# Shaping a nanobody against an ASCH domain

A protein surface built from strands and loops poses a mixed chemical problem. Its apolar side chains favor burial, yet any polar group buried alongside them gives up water and needs a new hydrogen-bond partner. Here the surface belongs to an ASCH domain-containing protein from Rathayibacter, and the binder is a nanobody.

Target sequence: MADELLGLVRRGVKTATASLAADGAPAAGEHWIVCDGGGIARVVLVTEEVRIGPLDSVDDAFAWAEGEGERTRESWLDGHRRYFSRTSPGGIGDVVFERFRVVWPEADAERAAAFLRSIGASRPEELDGTPAQD

Starting binder: EVQLVESGGGLVQPGGSLRLSCAASGGLSSIRSLGWFRQAPGKEREFVAAIDIRYGATAYADSVKGRFTISADNSKNTAYLQMNSLKPEDTAVYYCAKLGSGSGGDWGQGTLVTVSS

Structure prediction before any mutation:
């Protein structure tokens, strides 16, 4: 992972990522080692949520959680359409929308959690798990 | 598909040592990353240690750092968890699993480690 994106993950700014479904999808509960550009393990993540769907099914909540650029659906689509098109001759298929949290190092996990609490209601609904009011 | 089988558990005194083995029947070099996890009675399974097979990079839960060492021997298709300075709190069933795709559902039997006077 690029060192800039790794820094966002370690601080809790980035809690989501997207990939092509053709490349495979994680399952909730899976753990991942993330290395820096020098190949040194820096964090272990656990996958919390996975959704598969069309690229344009992304919403502002996911774009915010991904923590990159302007963090809006429109900005996210503009960047990811270009990115995935370079590796998808014949068209972009389904996308994996993954959410995760840091579990190691414990200091980074605590820092990321504290940051997420400090930004409160600006986060997507899943922060507290409160059911939508009908 | 790679099959992983844990062994090497047993009864040990506090302060003692054990080495766990994780044999990879389909070849260790086909696995990107391997992890050790543990589950104590009445608790959820928790992360212990991980290794990137290709680069040798390692990660350890804070509770085991400095006491446990994960390693891999591609010539023997086996990964190891060397556990030193064992404490009663380390008592658990220990599991190895490949990380990433496939780690979420196919836990083996594990190997029991009991640390007791």
């Amino acid at each position: 992972m690029a060192d800039e994106l790794l820094g966002l993950v370690r601080r809790g700014v980035k809690t989501a990522t997207a990939s092509l479904a053709a490349d495979g999808a994680p399952a909730a509960g899976e753990h991942w080692i993330v290395c820096d550009g020098g190949g040194i393990a820096r964090v272990v993540l656990v996958t919390e949520e996975v959704r598969i769907g069309p690229l344009d099914s992304v919403d502002d909540a996911f774009a915010w959680a991904e923590g990159e650029g302007e963090r809006t659906r429109e900005s996210w689509l503009d960047g990811h359409r270009r990115y995935f098109s370079r590796t998808s001759p014949g068209g972009i298929g389904d996308v994996v929308f993954e959410r995760f949290r840091v579990v190691w190092p414990e200091a980074d996990a605590e820092r990321a959690a504290a940051f997420l609490r400090s930004i409160g209601a600006s986060r997507p609904e899943e922060l507290d798990g409160t059911p939508a009011q009908d | 598909e790679v099959q992983l089988v844990e062994s090497g558990g047993g009864l040990v005194q506090p302060g003692g040592s054990l080495r766990l083995s994780c044999a990879a029947s389909g070849g260790l070099s086909s696995i990107r990353s391997l992890g050790w996890f543990r589950q104590a009675p009445g608790k959820e399974r928790e992360f212990v240690a991980a290794i990137d097979i290709r680069y040798g990079a390692t990660a350890y839960a804070d509770s085991v750092k400095g006491r446990f060492t994960i390693s891999a021997d591609n010539s023997k298709n086996t990964a190891y968890l060397q556990m030193n300075s064992l404490k009663p709190e380390d008592t658990a069933v220990y599991y190895c699993a490949k990380l990433g795709s496939g780690s979420g559902g196919d836990w083996g039997q594990g190997t029991l480690v009991t640390v007791s006077s």

Residues are numbered sequentially along each chain, not by an antibody convention. Every structure and binding outcome below is predicted, and none is measured. Each design modifies the current lead, initially the starting binder, which has no reliable modelled placement on the target.

## 1. Positions 99 and 104

The first design changes L to G at position 99 and G to A at position 104, both in CDR3 and without known contacts. Once these changes are introduced, the nanobody is predicted to bind more weakly. Its placement stays uncertain, so no contact explains the loss.

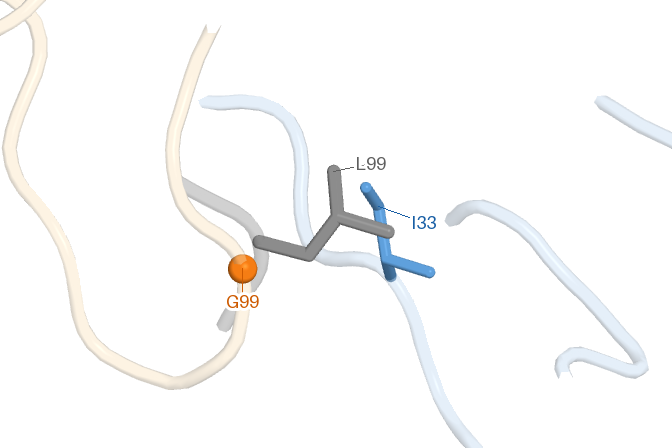
L to G at binder position 99 near target I33, with the old binder laid onto the new pose, the old side chain in gray, the new in orange and target residues in blue. Throughout, dashed lines are the polar contacts of just the one model drawn; the text goes by what most predictions agree on, which may be fewer bonds.

## 2. Positions 59 and 104

A to E at position 59 adds a charge to CDR2, while G to S at position 104 adds a hydroxyl to CDR3. Neither original residue has an established partner. Against the target, the pair makes for a worse predicted binder, again without a dependable pose.

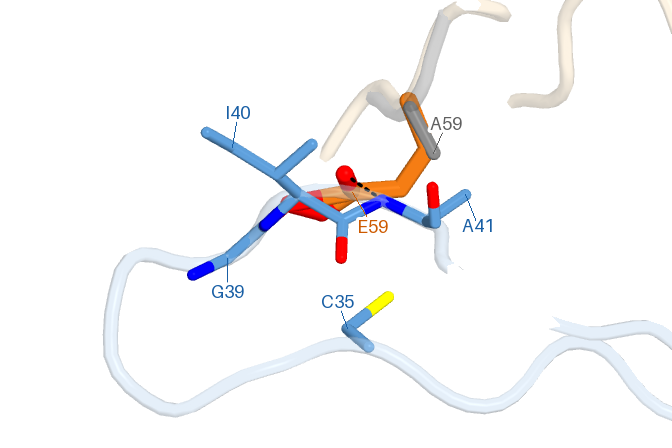
A to E at binder position 59 with target C35, G39, I40 and A41, the old binder laid onto the new pose.

## 3. Positions 52 and 100

D to N at position 52 neutralizes a CDR2 acid, and G to I at position 100 puts a branched side chain into CDR3. The original contacts are unknown. These changes give a computed affinity that is compromised, and no convincing interface emerges to show why.

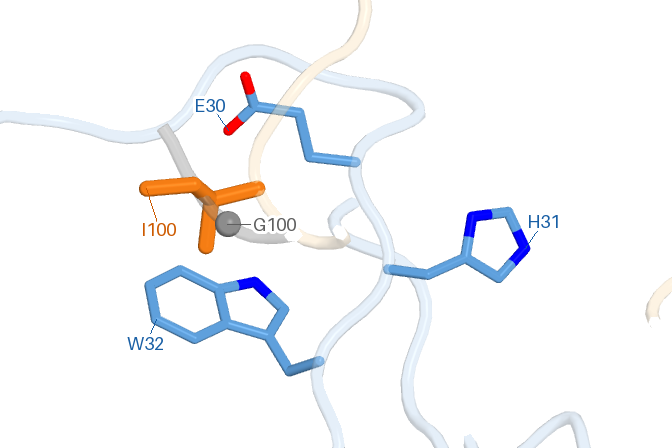
G to I at binder position 100 with target E30, H31 and W32.

## 4. Positions 51 and 100

I to V at position 51 shortens a CDR2 side chain, and G to D at position 100 adds an acid, both at sites with no assigned contacts. In prediction, the binder underperforms the current lead and remains unplaced. Position 100 may prefer glycine to either apolar or charged replacements, although neither is tested alone.

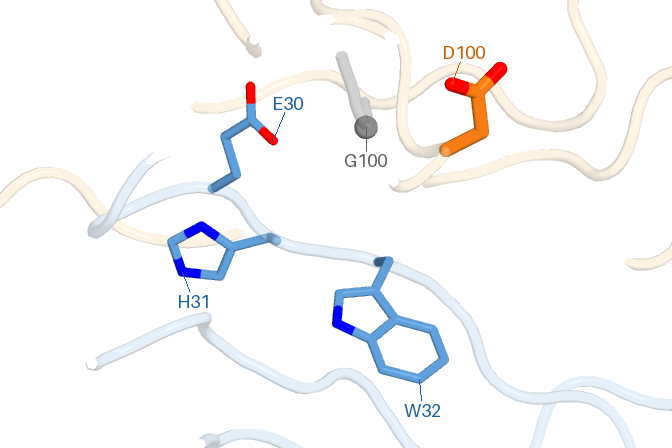
G to D at binder position 100 with target E30, H31 and W32.

## 5. Positions 33 and 99

S to T at position 33 in CDR1 and L to F at position 99 enlarge two residues whose partners are undefined. The prediction is for looser binding than the current lead. With the pose still unresolved, neither change can be singled out.

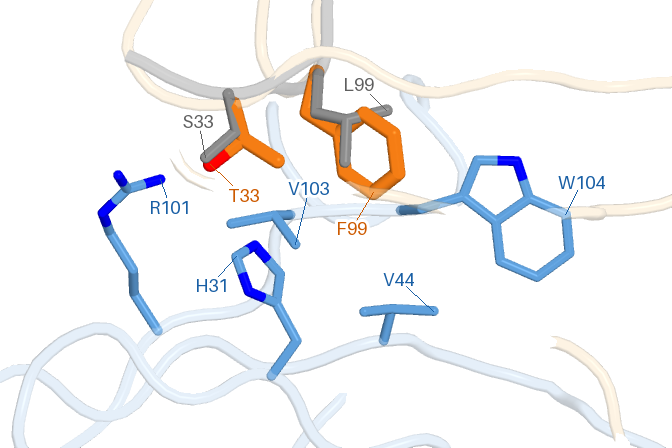
L to F at binder position 99 and S to T at position 33 with target H31, V44, R101, V103 and W104, the old binder laid onto the new pose.

## 6. Positions 102 and 103

G to R at position 102 and S to P at position 103 bring charge and rigidity to a stretch of CDR3 with no known contacts. Carrying both, the binder is expected to bind worse than the current lead. No trustworthy pose supplies a reason, and the starting sequence remains the lead.

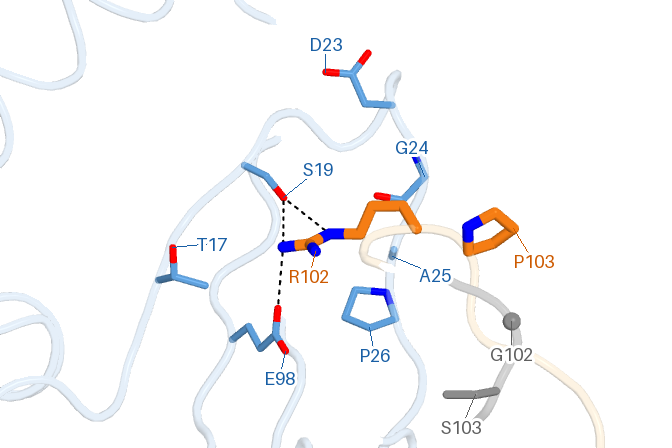
G to R at binder position 102 and S to P at position 103 with target T17, S19, D23 to P26 and E98, the old binder laid onto the new pose.

## 7. Position 34

L to I at position 34 moves a side-chain branch closer to the CDR1 backbone, at a residue with no established partner. With this change, the nanobody becomes a tighter predicted binder and the new lead. Binder I34 makes no consistent contact with the target, so the benefit is presumably indirect, perhaps through better support of the loop.

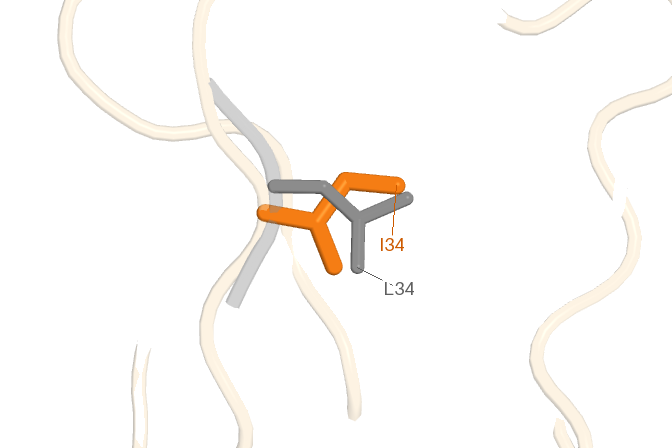
L to I at binder position 34, with no target residue near enough to be drawn.

## 8. Position 57

The change is A to S at position 57 in CDR2, where the alanine rests against target I40. It makes for a better modelled binder and is carried forward.

Serine keeps the I40 contact and hydrogen-bonds to the backbone of target G39, while binder S33 and A50 now meet target I33. The hydroxyl probably suits this target loop because it satisfies a backbone group while adding little bulk.

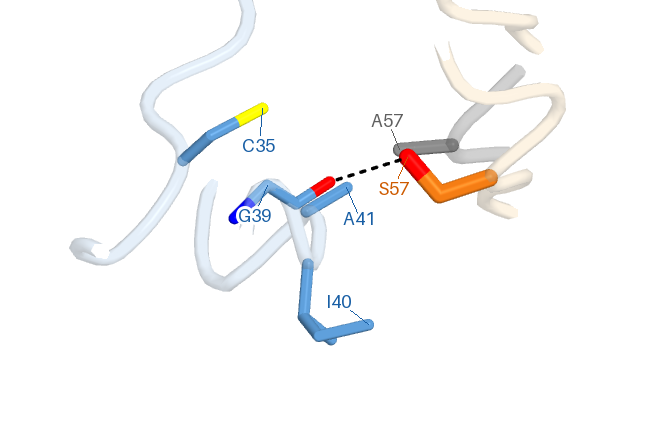
A to S at binder position 57 with target C35, G39, I40 and A41.

## 9. Positions 33 and 101

This design combines S to G at position 33 with S to P at position 101. Binder S33 lies against target I33, whereas binder S101 only grazes target E30. The predicted affinity is improved, and both changes enter the lead.

Binder G33 only brushes target I33, and binder A50 loses its contact there, but P101 settles onto target W32. Binder L99 also reaches W32, F47 meets target V103, and Y55 meets target C35. Proline offers an aromatic ring a compact apolar surface, and glycine may allow a closer approach, but their contributions cannot be separated.

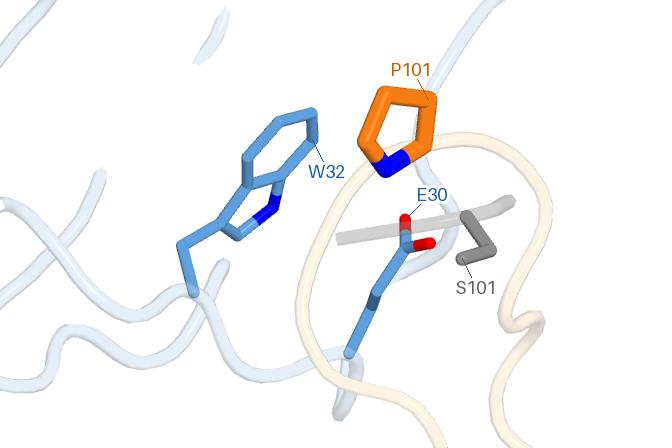
S to P at binder position 101 with target E30 and W32.

## 10. Position 105

G to V at position 105 replaces a CDR3 residue in light contact with target A27 and A28. The resulting binder is predicted to underperform the current lead.

Valine presses against target G29 and E30, but binder L99 loses target W32 and binder W107 loses target H31. The added bulk plausibly shifts the loop, gaining local contact at the expense of packing on two rings.

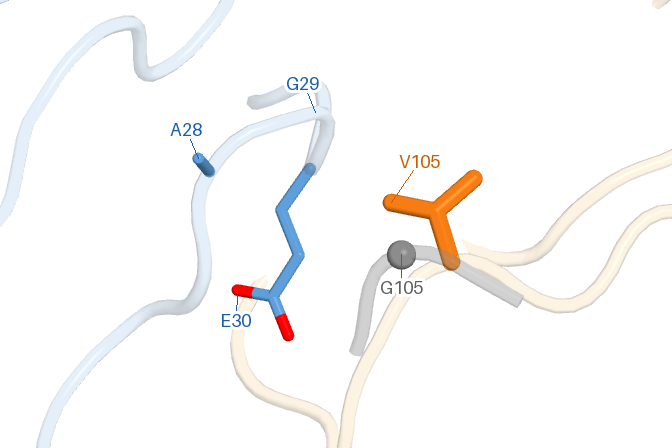
G to V at binder position 105 with target A28, G29 and E30.

## 11. Positions 32 and 98

R to K at position 32 in CDR1 accompanies K to H at position 98 in CDR3. The original residues skim target W32 and H31, respectively. Binding is predicted to be tighter, and this design becomes the lead.

Binder K32 lies against target I33 and hydrogen-bonds to its backbone, while binder H98 remains marginal at H31. Lysine's slender chain and terminal amine may fit this strand better than arginine's broad head, though the paired change leaves the credit uncertain.

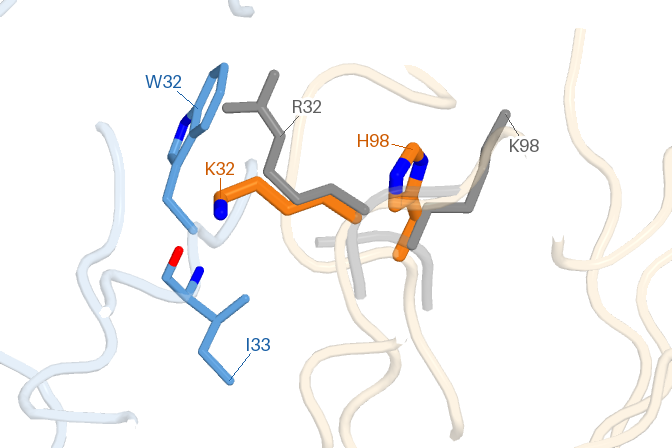
R to K at binder position 32 and K to H at position 98 with target W32 and I33.

## 12. Position 101

P to I at position 101 replaces the ring that sits on target W32. Carrying isoleucine, the binder is expected to bind far worse than the current lead.

The new side chain makes only glancing contact with target E30 and W32. Because this change stands alone, it suggests that apolar character is insufficient here, and that proline's shape or backbone restraint matters.

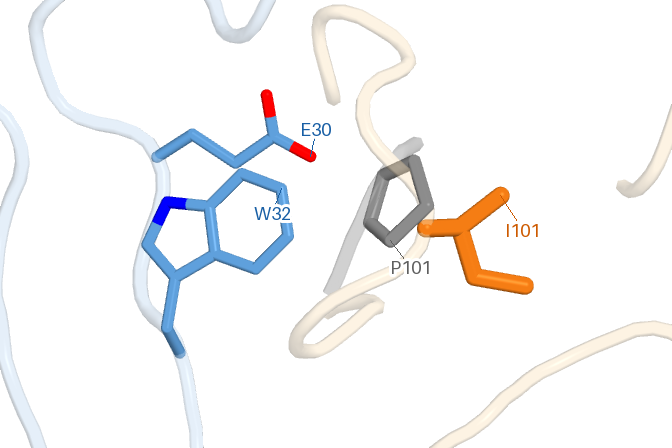
P to I at binder position 101 with target E30 and W32.

## 13. Positions 55 and 57

CDR2 receives Y to R at position 55 and S to Y at position 57. Binder Y55 covers target C35 and G39, while S57 touches target I40 and A41, its hydrogen bond now going to the A41 backbone. Once both are replaced, the nanobody becomes a far weaker predicted binder.

The model no longer places it reliably. Losing an aromatic surface at 55, crowding a small site at 57, or both could be responsible.

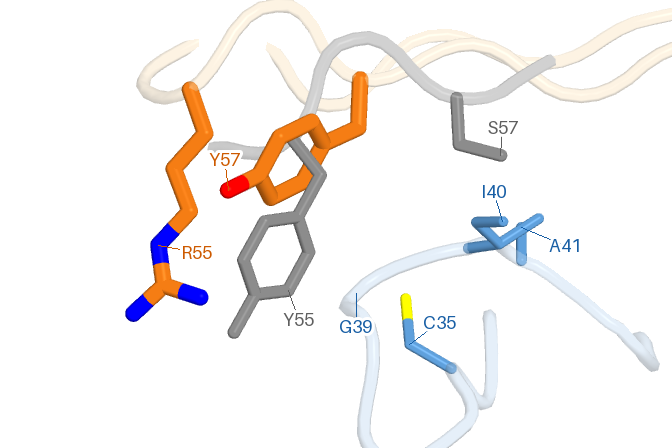
S to Y at binder position 57 and Y to R at position 55 with target C35, G39, I40 and A41.

## 14. Positions 51 and 55

I to A at position 51 trims a residue that grazes target I33, and Y to H at position 55 shrinks the ring lying on target C35 and G39. Together they make for a far worse computed binder.

Binder A51 still grazes I33, whereas H55 keeps G39 but loses C35. Tyrosine's larger ring may be needed to span both, although the truncation at 51 could also loosen the nanobody's own packing.

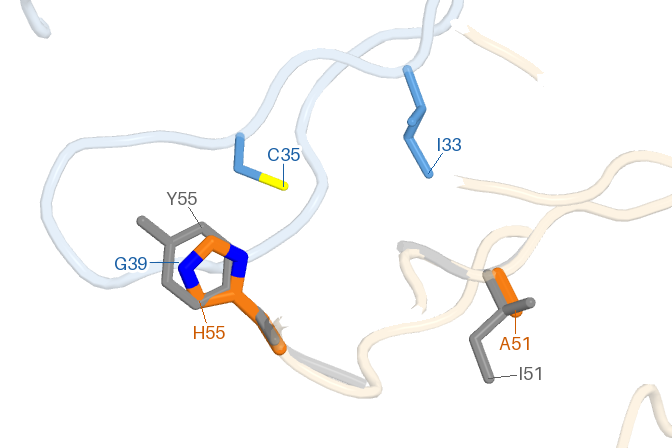
Y to H at binder position 55 and I to A at position 51 with target I33, C35 and G39.

## 15. Positions 33 and 101

G to S at position 33 restores serine where glycine brushes target I33, and P to F at position 101 replaces the proline on target W32. The predicted affinity is severely compromised, and the pose becomes uncertain. Since serine at 33 permits a defined interface in design 8, and isoleucine at 101 is costly by itself, losing proline is the likelier cause, though it is not isolated here.

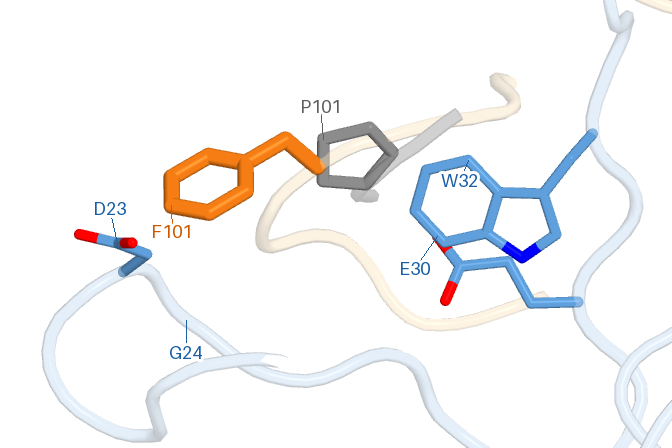
P to F at binder position 101 with target D23, G24, E30 and W32.

## What the predictions favor

Design 11 is the best overall, with a confidently modelled interface and far better predicted binding than the start. It carries K32, G33, I34, S57, H98 and P101.

Final binder: EVQLVESGGGLVQPGGSLRLSCAASGGLSSIKGIGWFRQAPGKEREFVAAIDIRYGSTAYADSVKGRFTISADNSKNTAYLQMNSLKPEDTAVYYCAHLGPGSGGDWGQGTLVTVSS

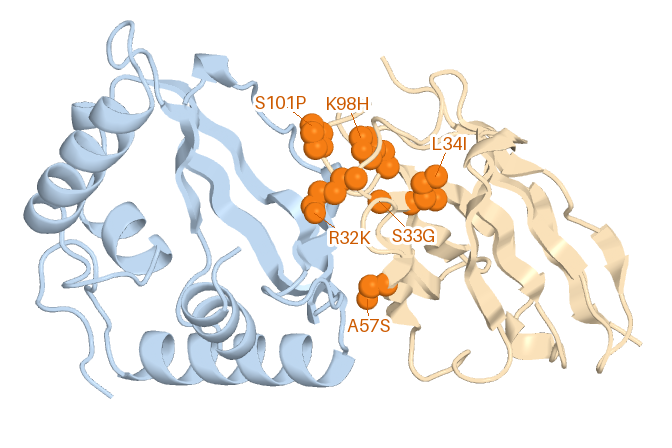
The final complex, with the target in pale blue, the binder in pale orange and side chains that differ from the start as orange spheres.

Along the target strand from E30 to I33, the predictions favor compact apolar packing combined with backbone hydrogen bonds. Binder L99 spans target H31, W32 and I33, and binder P101 rests on W32. The backbones of binder G100 and G104 bond to target H31 and E30, respectively, while binder K32 engages the target I33 backbone.

Around target C35 and G39 to A41, they favor tyrosine at binder position 55 and a small hydrogen-bonding serine at 57, with binder D52 also touching C35.

Framework residues, left unchanged throughout, complete the interface. Binder F37 and W107 meet target H31, and F47 covers target V44, V103 and W104. Binder A59 in CDR2 and the Y60 backbone also engage W104. The backbone of binder D62 bonds to target E106, though this brings two like charges close together.

The predictions argue against replacing proline at 101, adding bulk at 105, or exchanging the tyrosine and serine of CDR2 for charged or ill-fitting residues. They favor keeping the loops close to the target, with an aromatic ring at 55, a small hydroxyl at 57 and a rigid proline at 101.